# A minibinder for a DUF2203 domain-containing protein

The binder covers a helical surface where leucine, isoleucine and alanine lie among charged side chains. The target is a DUF2203 domain-containing protein from a Halobacteriovoraceae bacterium, possibly just one domain of it. All structures and binding effects here come from computer prediction, not measurement.

Target: MELNVHNIYHLNHEKKFTEDEAYELVNLLHAITPKTRNKINSLNTQLENHKFDNTRSEEIQNELNTLIHKWSEKVRRLGGIPLALYKVRIPAEQGYYIWEFPKADIEFFS

Starting binder, 85 residues: MSREEFMRMFRALVRFFKRYVKKEKLSDDDLEFIEDILEDMMESVNQDQFYELFDFFTDEFYDNEDLKRFLIQMFLKVRESRRRN

The two are predicted to dock like this:
């Protein structure tokens, strides 16, 4: 029998990170976020170039929304909580951390 | 990316994926997620760092033949794509 991925996924949603684990997650986020940023920057340029073409602008906006959703899903599967594009909450035992791309550090709140 | 930052990032990825190593089989969804993460990382690392990542995977997962074979196939696919370009 294959392990039930849904059960594993549910357990991981409540993971509490130590400070060392939070910095490890931030290292992963630094690795995956630049690709999304580069694509979004390119699409924003295209959106400006097509601002008077309603059909093309809508297509570009839909692609932007898809990229943001995909990045958010990756954050969630890694155990973070995407608060906004490039902004992540990381649950901890006694509070949580906040990380914002491209910062190297995190802030702790309780 | 600095060598120290790269190694910390890679070890963090390996630690996360250890949850999947305990499975008898990885689902297609699990493999797609792993592939997606690795593809994103490849845009952040140079060629030397890419092969260092491969070496670390080989050492870290020596005893998990299914995951090791998957990762080897991923590295071979990426290497072939880079040679064509």
């Amino acid at each position: 029998m294959e392990l039930n991925v849904h059960n594993i996924y549910h357990l991981n949603h409540e993971k509490k990170f130590t400070e060392d684990e939070a910095y490890e997650l931030v290292n992963l986020l630094h690795a995956i976020t630049p690709k999304t940023r580069n694509k979004i920057n390119s699409l924003n340029t295209q959106l400006e170039n097509h601002k008077f073409d309603n059909t093309r602008s809508e297509e570009i906006q839909n692609e932007l929304n898809t990229l943001i959703h995909k990045w958010s899903e990756k954050v969630r599967r890694l155990g973070g909580i995407p608060l906004a594009l490039y902004k992540v909450r990381i649950p901890a035992e006694q509070g949580y951390y906040i990380w914002e791309f491209p910062k190297a550090d995190i802030e702790f709140f309780s | 990316m600095s060598r120290e930052e790269f190694m910390r990032m890679f070890r963090a990825l390996v630690r996360f994926f250890k949850r999947y190593v305990k499975k008898e089989k990885l689902s297609d969804d699990d493999l797609e997620f792993i592939e997606d993460i690795l593809e994103d990382m490849m845009e952040s690392v140079n060629q030397d760092q890419f092969y260092e990542l491969f070496d670390f995977f080989t050492d870290e997962f020596y005893d998990n033949e299914d995951l090791k074979r998957f990762l080897i196939q991923m590295f071979l696919k990426v290497r072939e794509s880079r040679r064509r370009n």

Each round makes substitutions in the best design so far and is compared with it.

## Round 1: F to L at position 16, K to P at 25, D to Q at 30, D to K at 40

Binder F16 touches target L78, D30 pairs with target R77, and D40 with target K35 and K74; K25 has no steady contact. How does binding respond?

Prediction: Predicted binding is much weaker, with no reliable pose. Lysine at 40 probably repels the target's lysines, though any of the four could contribute.

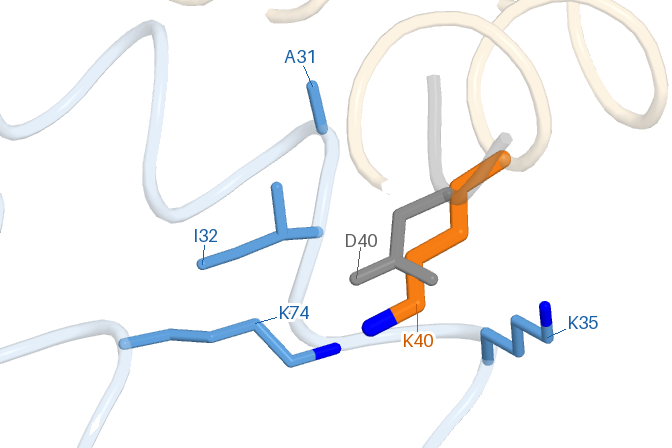
D to K at position 40 near target K35 and K74, overlaid on the earlier pose (old side chain gray, new orange, target blue). Only one of the repeated predictions is pictured each time, with dashes for its possible hydrogen bonds; the description keeps to bonds found in a majority of the models.

## Round 2: R to Q at position 15, Y to F at 20, F to L at 33

Binder R15 pairs with target E24, Y20 hydrogen-bonds to target R77, and F33 rests against target K74, R77 and L78. What follows?

Prediction: This is expected to reduce affinity. The E24 salt bridge and Y20's hydrogen bond vanish, and L33 reaches only R77. The losses may add up.

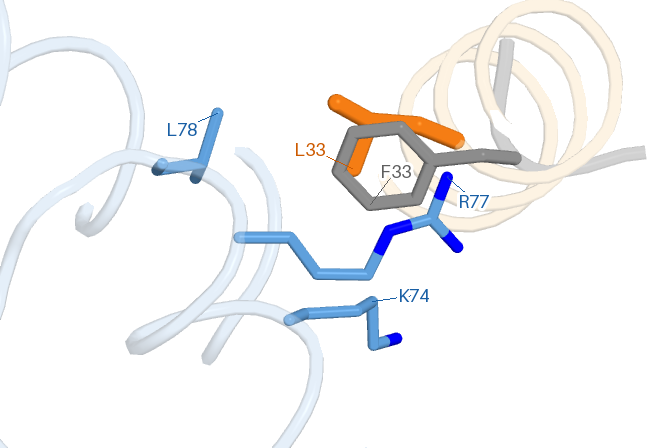
F to L at position 33, with target K74, R77 and L78.

## Round 3: K to E at position 23, D to L at 40

Binder K23 makes no steady contact, while D40 bridges two target lysines. Does leucine suit that spot?

Prediction: The pair is predicted to impair binding severely, and the pose becomes uncertain. Leucine offers neither charge nor hydrogen bonds to the lysines, a likely cause.

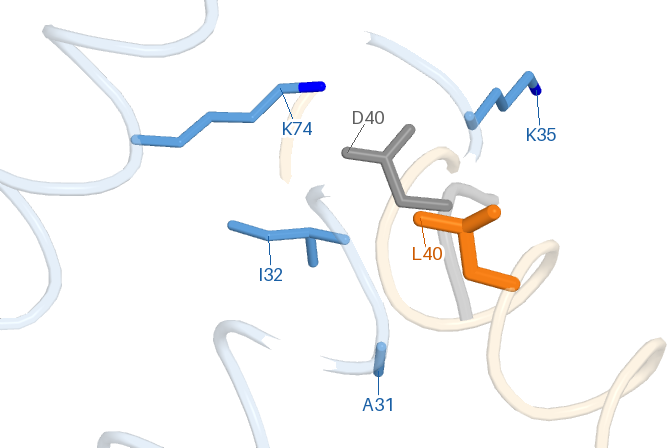
D to L at position 40, with target K35 and K74.

## Round 4: Y to Q at position 20, D to N at 40

Binder Y20 bonds to target R77, and D40 touches target I32 besides the lysines. What do two amides do?

Prediction: Predicted binding is reduced. Q20 loses contact and N40 touches only K35. A new salt bridge from binder E43 to K35 apparently cannot compensate.

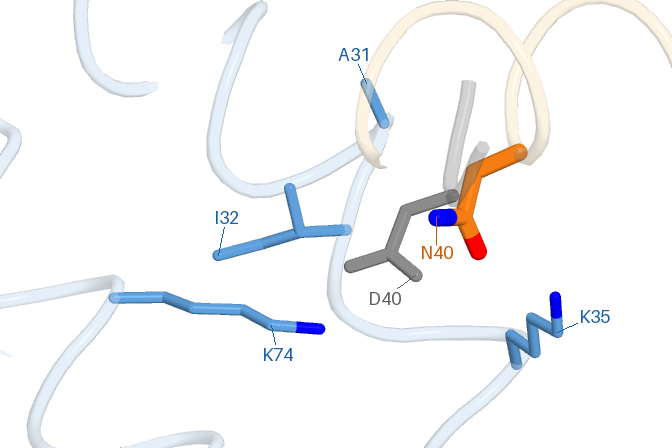
D to N at position 40, with target I32, K35 and K74.

## Round 5: A to V at position 12, K to Y at 22

Binder A12 sits against target E24 and L28, and K22 has no steady partner. What does extra bulk do?

Prediction: The variant is expected to be a weaker binder. V12 keeps both neighbours, and binder R19 gains a hydrogen bond to target R77's backbone. The contacts do not explain the decline.

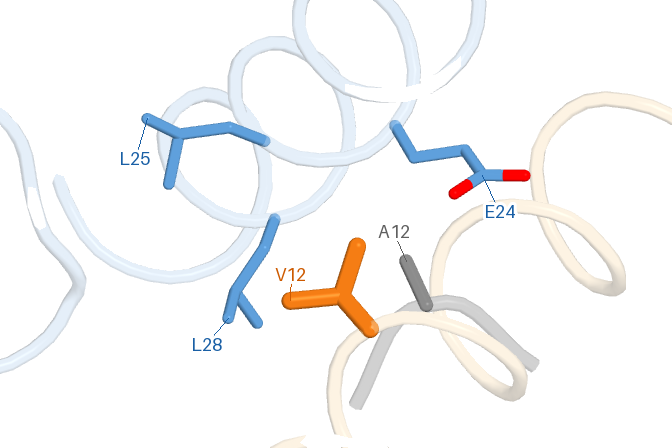
A to V at position 12, with target E24 and L28.

## Round 6: R to L at position 15, F to D at 33, M to I at 41

Binder R15 pairs with target E24, F33 meets target K74, R77 and L78, and M41 grazes target A31. How does this trio fare?

Prediction: Predicted binding is far weaker, without a dependable pose. Aspartate could attract the basic residues, but probably cannot replace the ring's nonpolar packing.

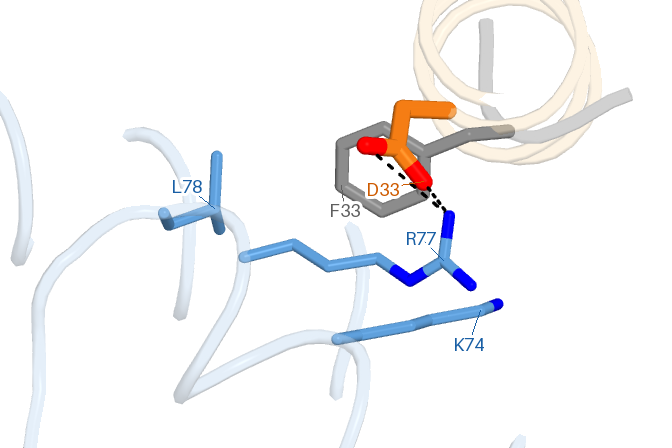
F to D at position 33, with target K74, R77 and L78.

## Round 7: D to R at position 30, F to Q at 33, I to Q at 37

Binder D30 pairs with target R77, while F33 and I37 cover target I32, K74 and L78. What happens with a more polar second helix?

Prediction: This is expected to reduce affinity sharply, and no clear pose emerges. Glutamines probably cover the nonpolar patch poorly, and R30 may repel R77.

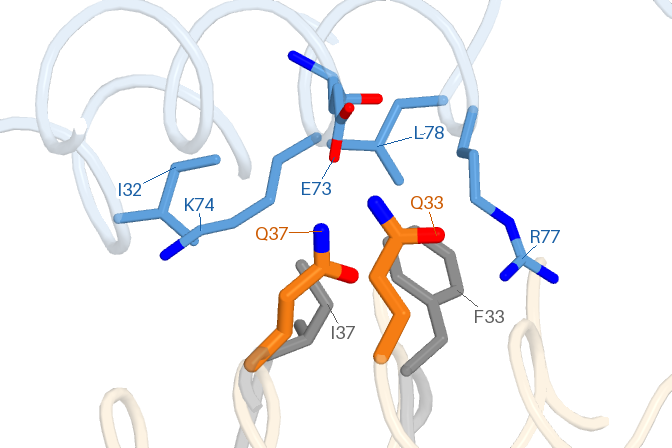
F to Q at position 33 and I to Q at 37, overlaid on the earlier pose near target I32, K74 and L78.

## Round 8: F to Y at position 16, S to Y at 27, D to A at 36, I to K at 37

Binder F16 touches target L78, D36 pairs with target K74, and I37 meets target I32 and K74; S27 lacks steady contact. What results?

Prediction: Predicted binding is greatly reduced, and the placement is unreliable. One plausible cause is adding positive charge beside K74 while removing its acidic partner.

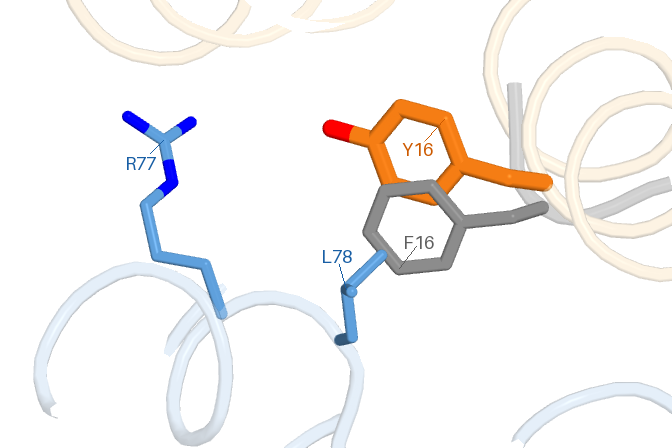
F to Y at position 16, overlaid on the earlier pose near target R77 and L78.

## Round 9: E to D at position 39, D to E at 40

Binder E39 brushes target K35, and D40 pairs with it and K74. Are the acids interchangeable?

Prediction: The swap is predicted to impair binding and leaves the pose in doubt. Charge is conserved, so side-chain length may matter.

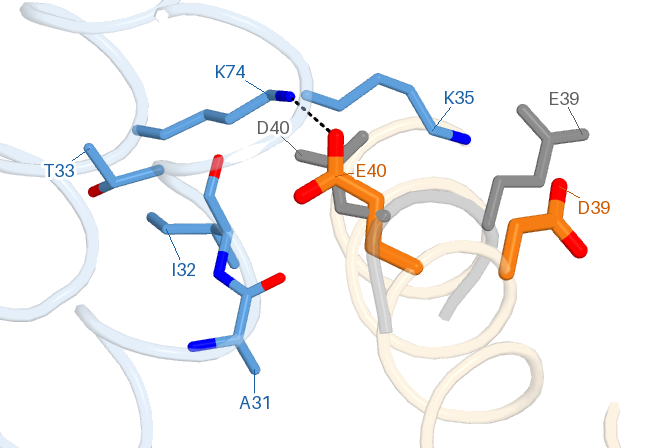
E to D at position 39 and D to E at 40, with target K35 and K74.

## Round 10: E to G at position 24, K to E at 25, N to R at 64

None of these binder loop residues steadily touches the target. Do they matter?

Prediction: Predicted binding is essentially unchanged. The replacements also lack steady contacts, and the starting design remains the best so far.

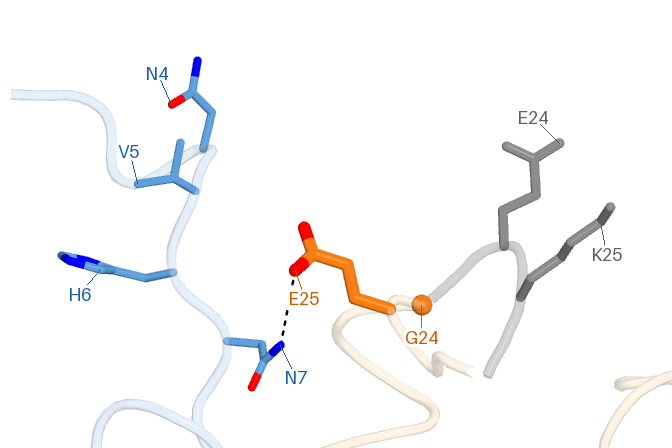
E to G at position 24 and K to E at 25 near target N4 to N7, with the old binder overlaid on the new pose.

## Round 11: A to S at position 12, D to M at 30

Binder A12 contacts target E24 and L28, and D30 pairs with target R77. What is the net effect?

Prediction: This is expected to enhance affinity, and both substitutions are kept. S12 retains its neighbours and adds a hydrogen bond to target N27, while M30 only skims R77. The new bond may outweigh the lost salt bridge.

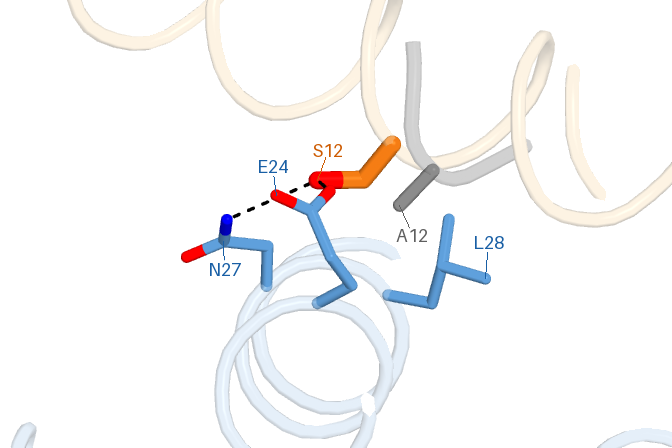
A to S at position 12, with target E24, N27 and L28.

## Round 12: D to S at position 29, F to L at 33, D to N at 40, F to L at 61

Binder D29 pairs with target R77, F33 covers target K74, R77 and L78, and D40 bridges the lysines; F61 has no steady contact. How does binding change?

Prediction: The variant is expected to be a much weaker binder. The pose shifts, and although L33 keeps all three neighbours, S29 and N40 form no salt bridges. With D30 already gone, R77 may miss an acidic partner.

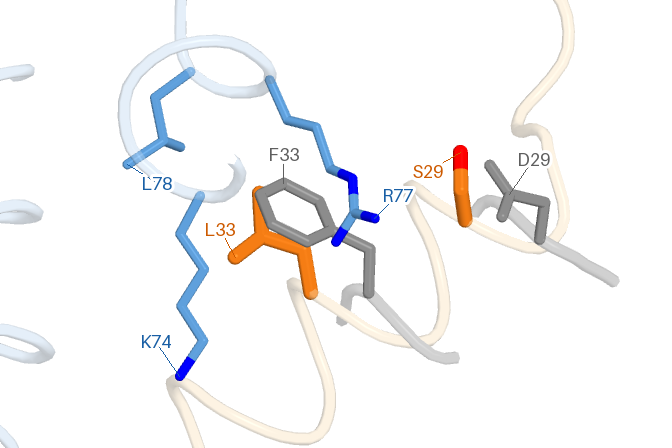
D to S at position 29 and F to L at 33, with target K74, R77 and L78.

## Round 13: Y to K at position 20, L to M at 53

Binder Y20 now only grazes target K15, and L53 in the third helix has no steady contact. Is there an effect?

Prediction: Predicted binding is stronger, so both carry forward. Neither new residue steadily touches the target, leaving the gain unexplained.

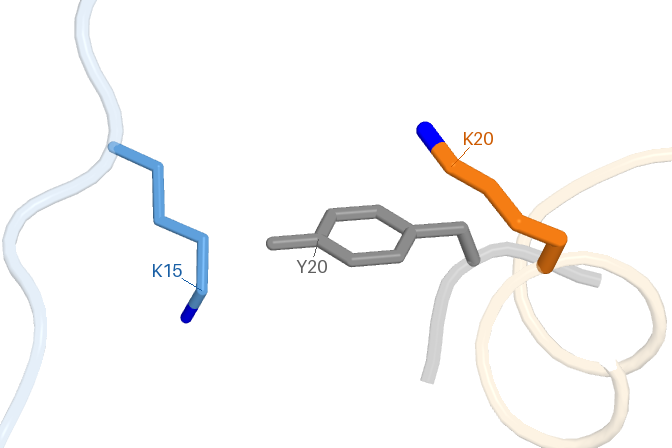
Y to K at position 20, with target K15.

## Round 14: M to F at position 9, R to Q at 15, F to M at 33

Binder M9 lies against target H30 and A31, R15 pairs with target E24, and F33 covers target K74, R77 and L78. What comes of changing all three?

Prediction: Predicted binding is far weaker, with no trustworthy pose. Both interface helices are disturbed, so no single cause can be assigned.

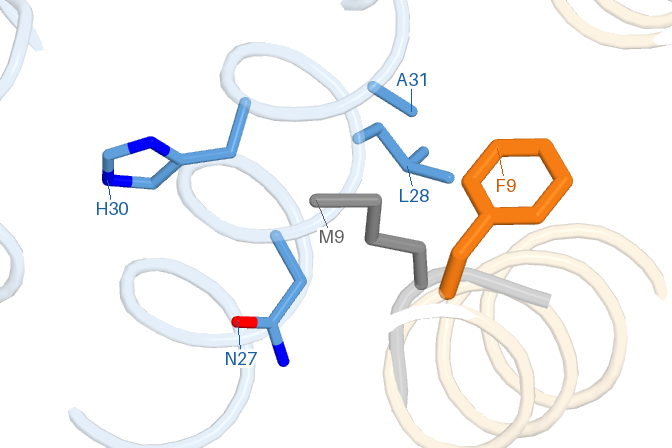
M to F at position 9, with target H30 and A31.

## Round 15: D to N at position 40, F to L at 61

Binder D40 still pairs with target K35 and K74, and F61 makes no steady contact. How does this pair do alone?

Prediction: It is expected to reduce affinity. N40 merely touches K35, with no hydrogen bond to offset the lost salt bridges. F61's replacement could also contribute.

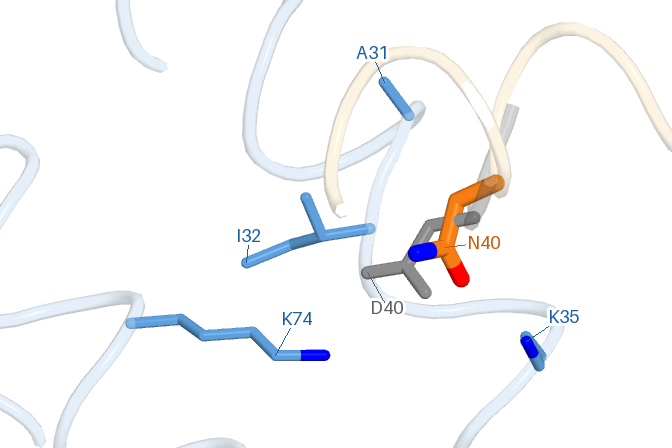
D to N at position 40, with target K35 and K74.

## Round 16: F to M at position 6, E to G at 24, S to D at 27, F to V at 57

These four binder residues have no steady target contacts. Does replacing them register?

Prediction: Predicted binding is improved, and all four are retained. None gains a contact, so any effect is presumably indirect, perhaps through the binder's fold.

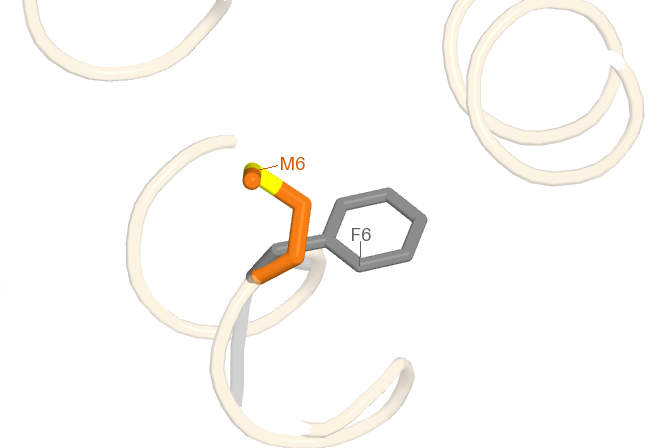
F to M at position 6, with no target residue close enough to draw.

## Round 17: D to N at position 40, M to V at 41, Y to E at 51

Binder D40 bridges target K35 and K74, M41 now rests on target A31, and Y51 has no steady partner. What happens here?

Prediction: The set is predicted to improve binding and is kept. N40 now hydrogen-bonds to K35 and the backbone of A31, bonds absent from earlier asparagine variants. The smaller V41 hardly meets A31 and may make room, though no round isolates this. Binder D36 loses its salt bridge to target K74.

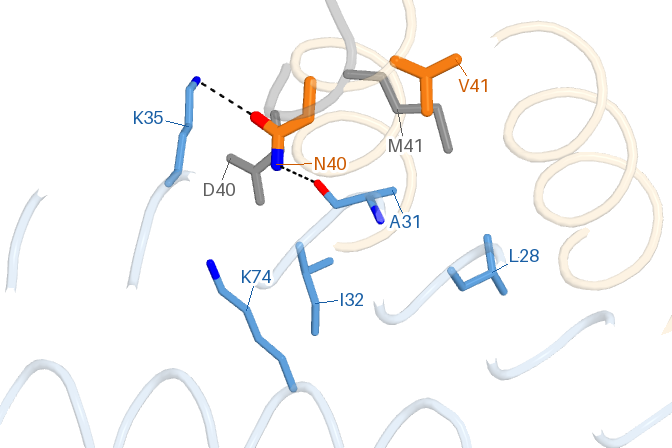
D to N at position 40 and M to V at 41, with target A31, K35 and K74.

## Round 18: K to R at position 68, E to D at 80

Both sit in the binder's fourth helix, without steady target contact. Do they influence binding?

Prediction: Predicted binding is about the same, consistent with conserved charges outside the interface. Neither is kept.

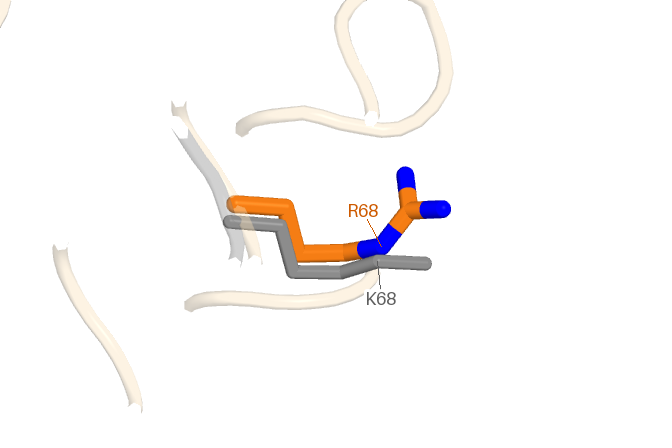
K to R at position 68, with no target residue close enough to draw.

## What this target wants

The best design overall comes from round 17 and includes the substitutions from rounds 11, 13 and 16. Its predicted binding is far stronger than the starting design's, with a confidently modelled interface.

Final binder: MSREEMMRMFRSLVRFFKRKVKKGKLDDDMLEFIEDILENVMESVNQDQFEEMFDFVTDEFYDNEDLKRFLIQMFLKVRESRRRN

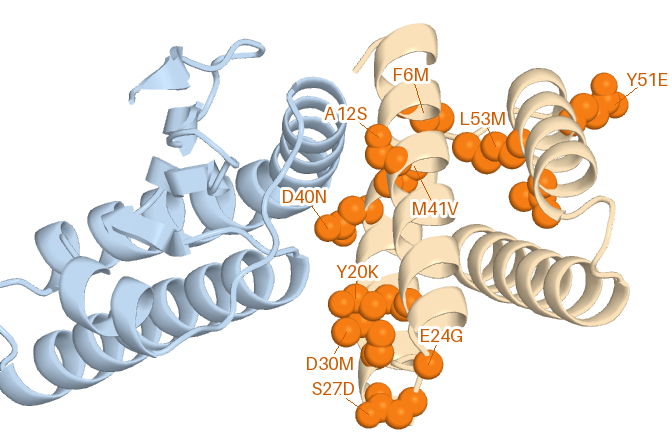
The final complex, with target pale blue, binder pale orange and changed side chains as orange spheres.

The predictions favor nonpolar side chains over the target's nonpolar patch: binder M9 on H30 and A31, L13 on L28, F16 on L28 and L78, I37 on I32, and F33 on K74, R77 and L78. Every variant replacing F33 fares worse, though always alongside other substitutions.

Around that patch, they favor matched polar partners: binder R15 and R19 for target E24, binder D29 for target R77, and a small serine at 12 for target N27. Position 40 suits a short polar side chain, either aspartate pairing with the lysines or asparagine where it can hydrogen-bond to target A31 and K35.

The predictions argue against polar replacements at 33 and 37, removing the positive charge at 15, and lysine, leucine or glutamate at 40. These lessons come from grouped substitutions, so each remains an inference.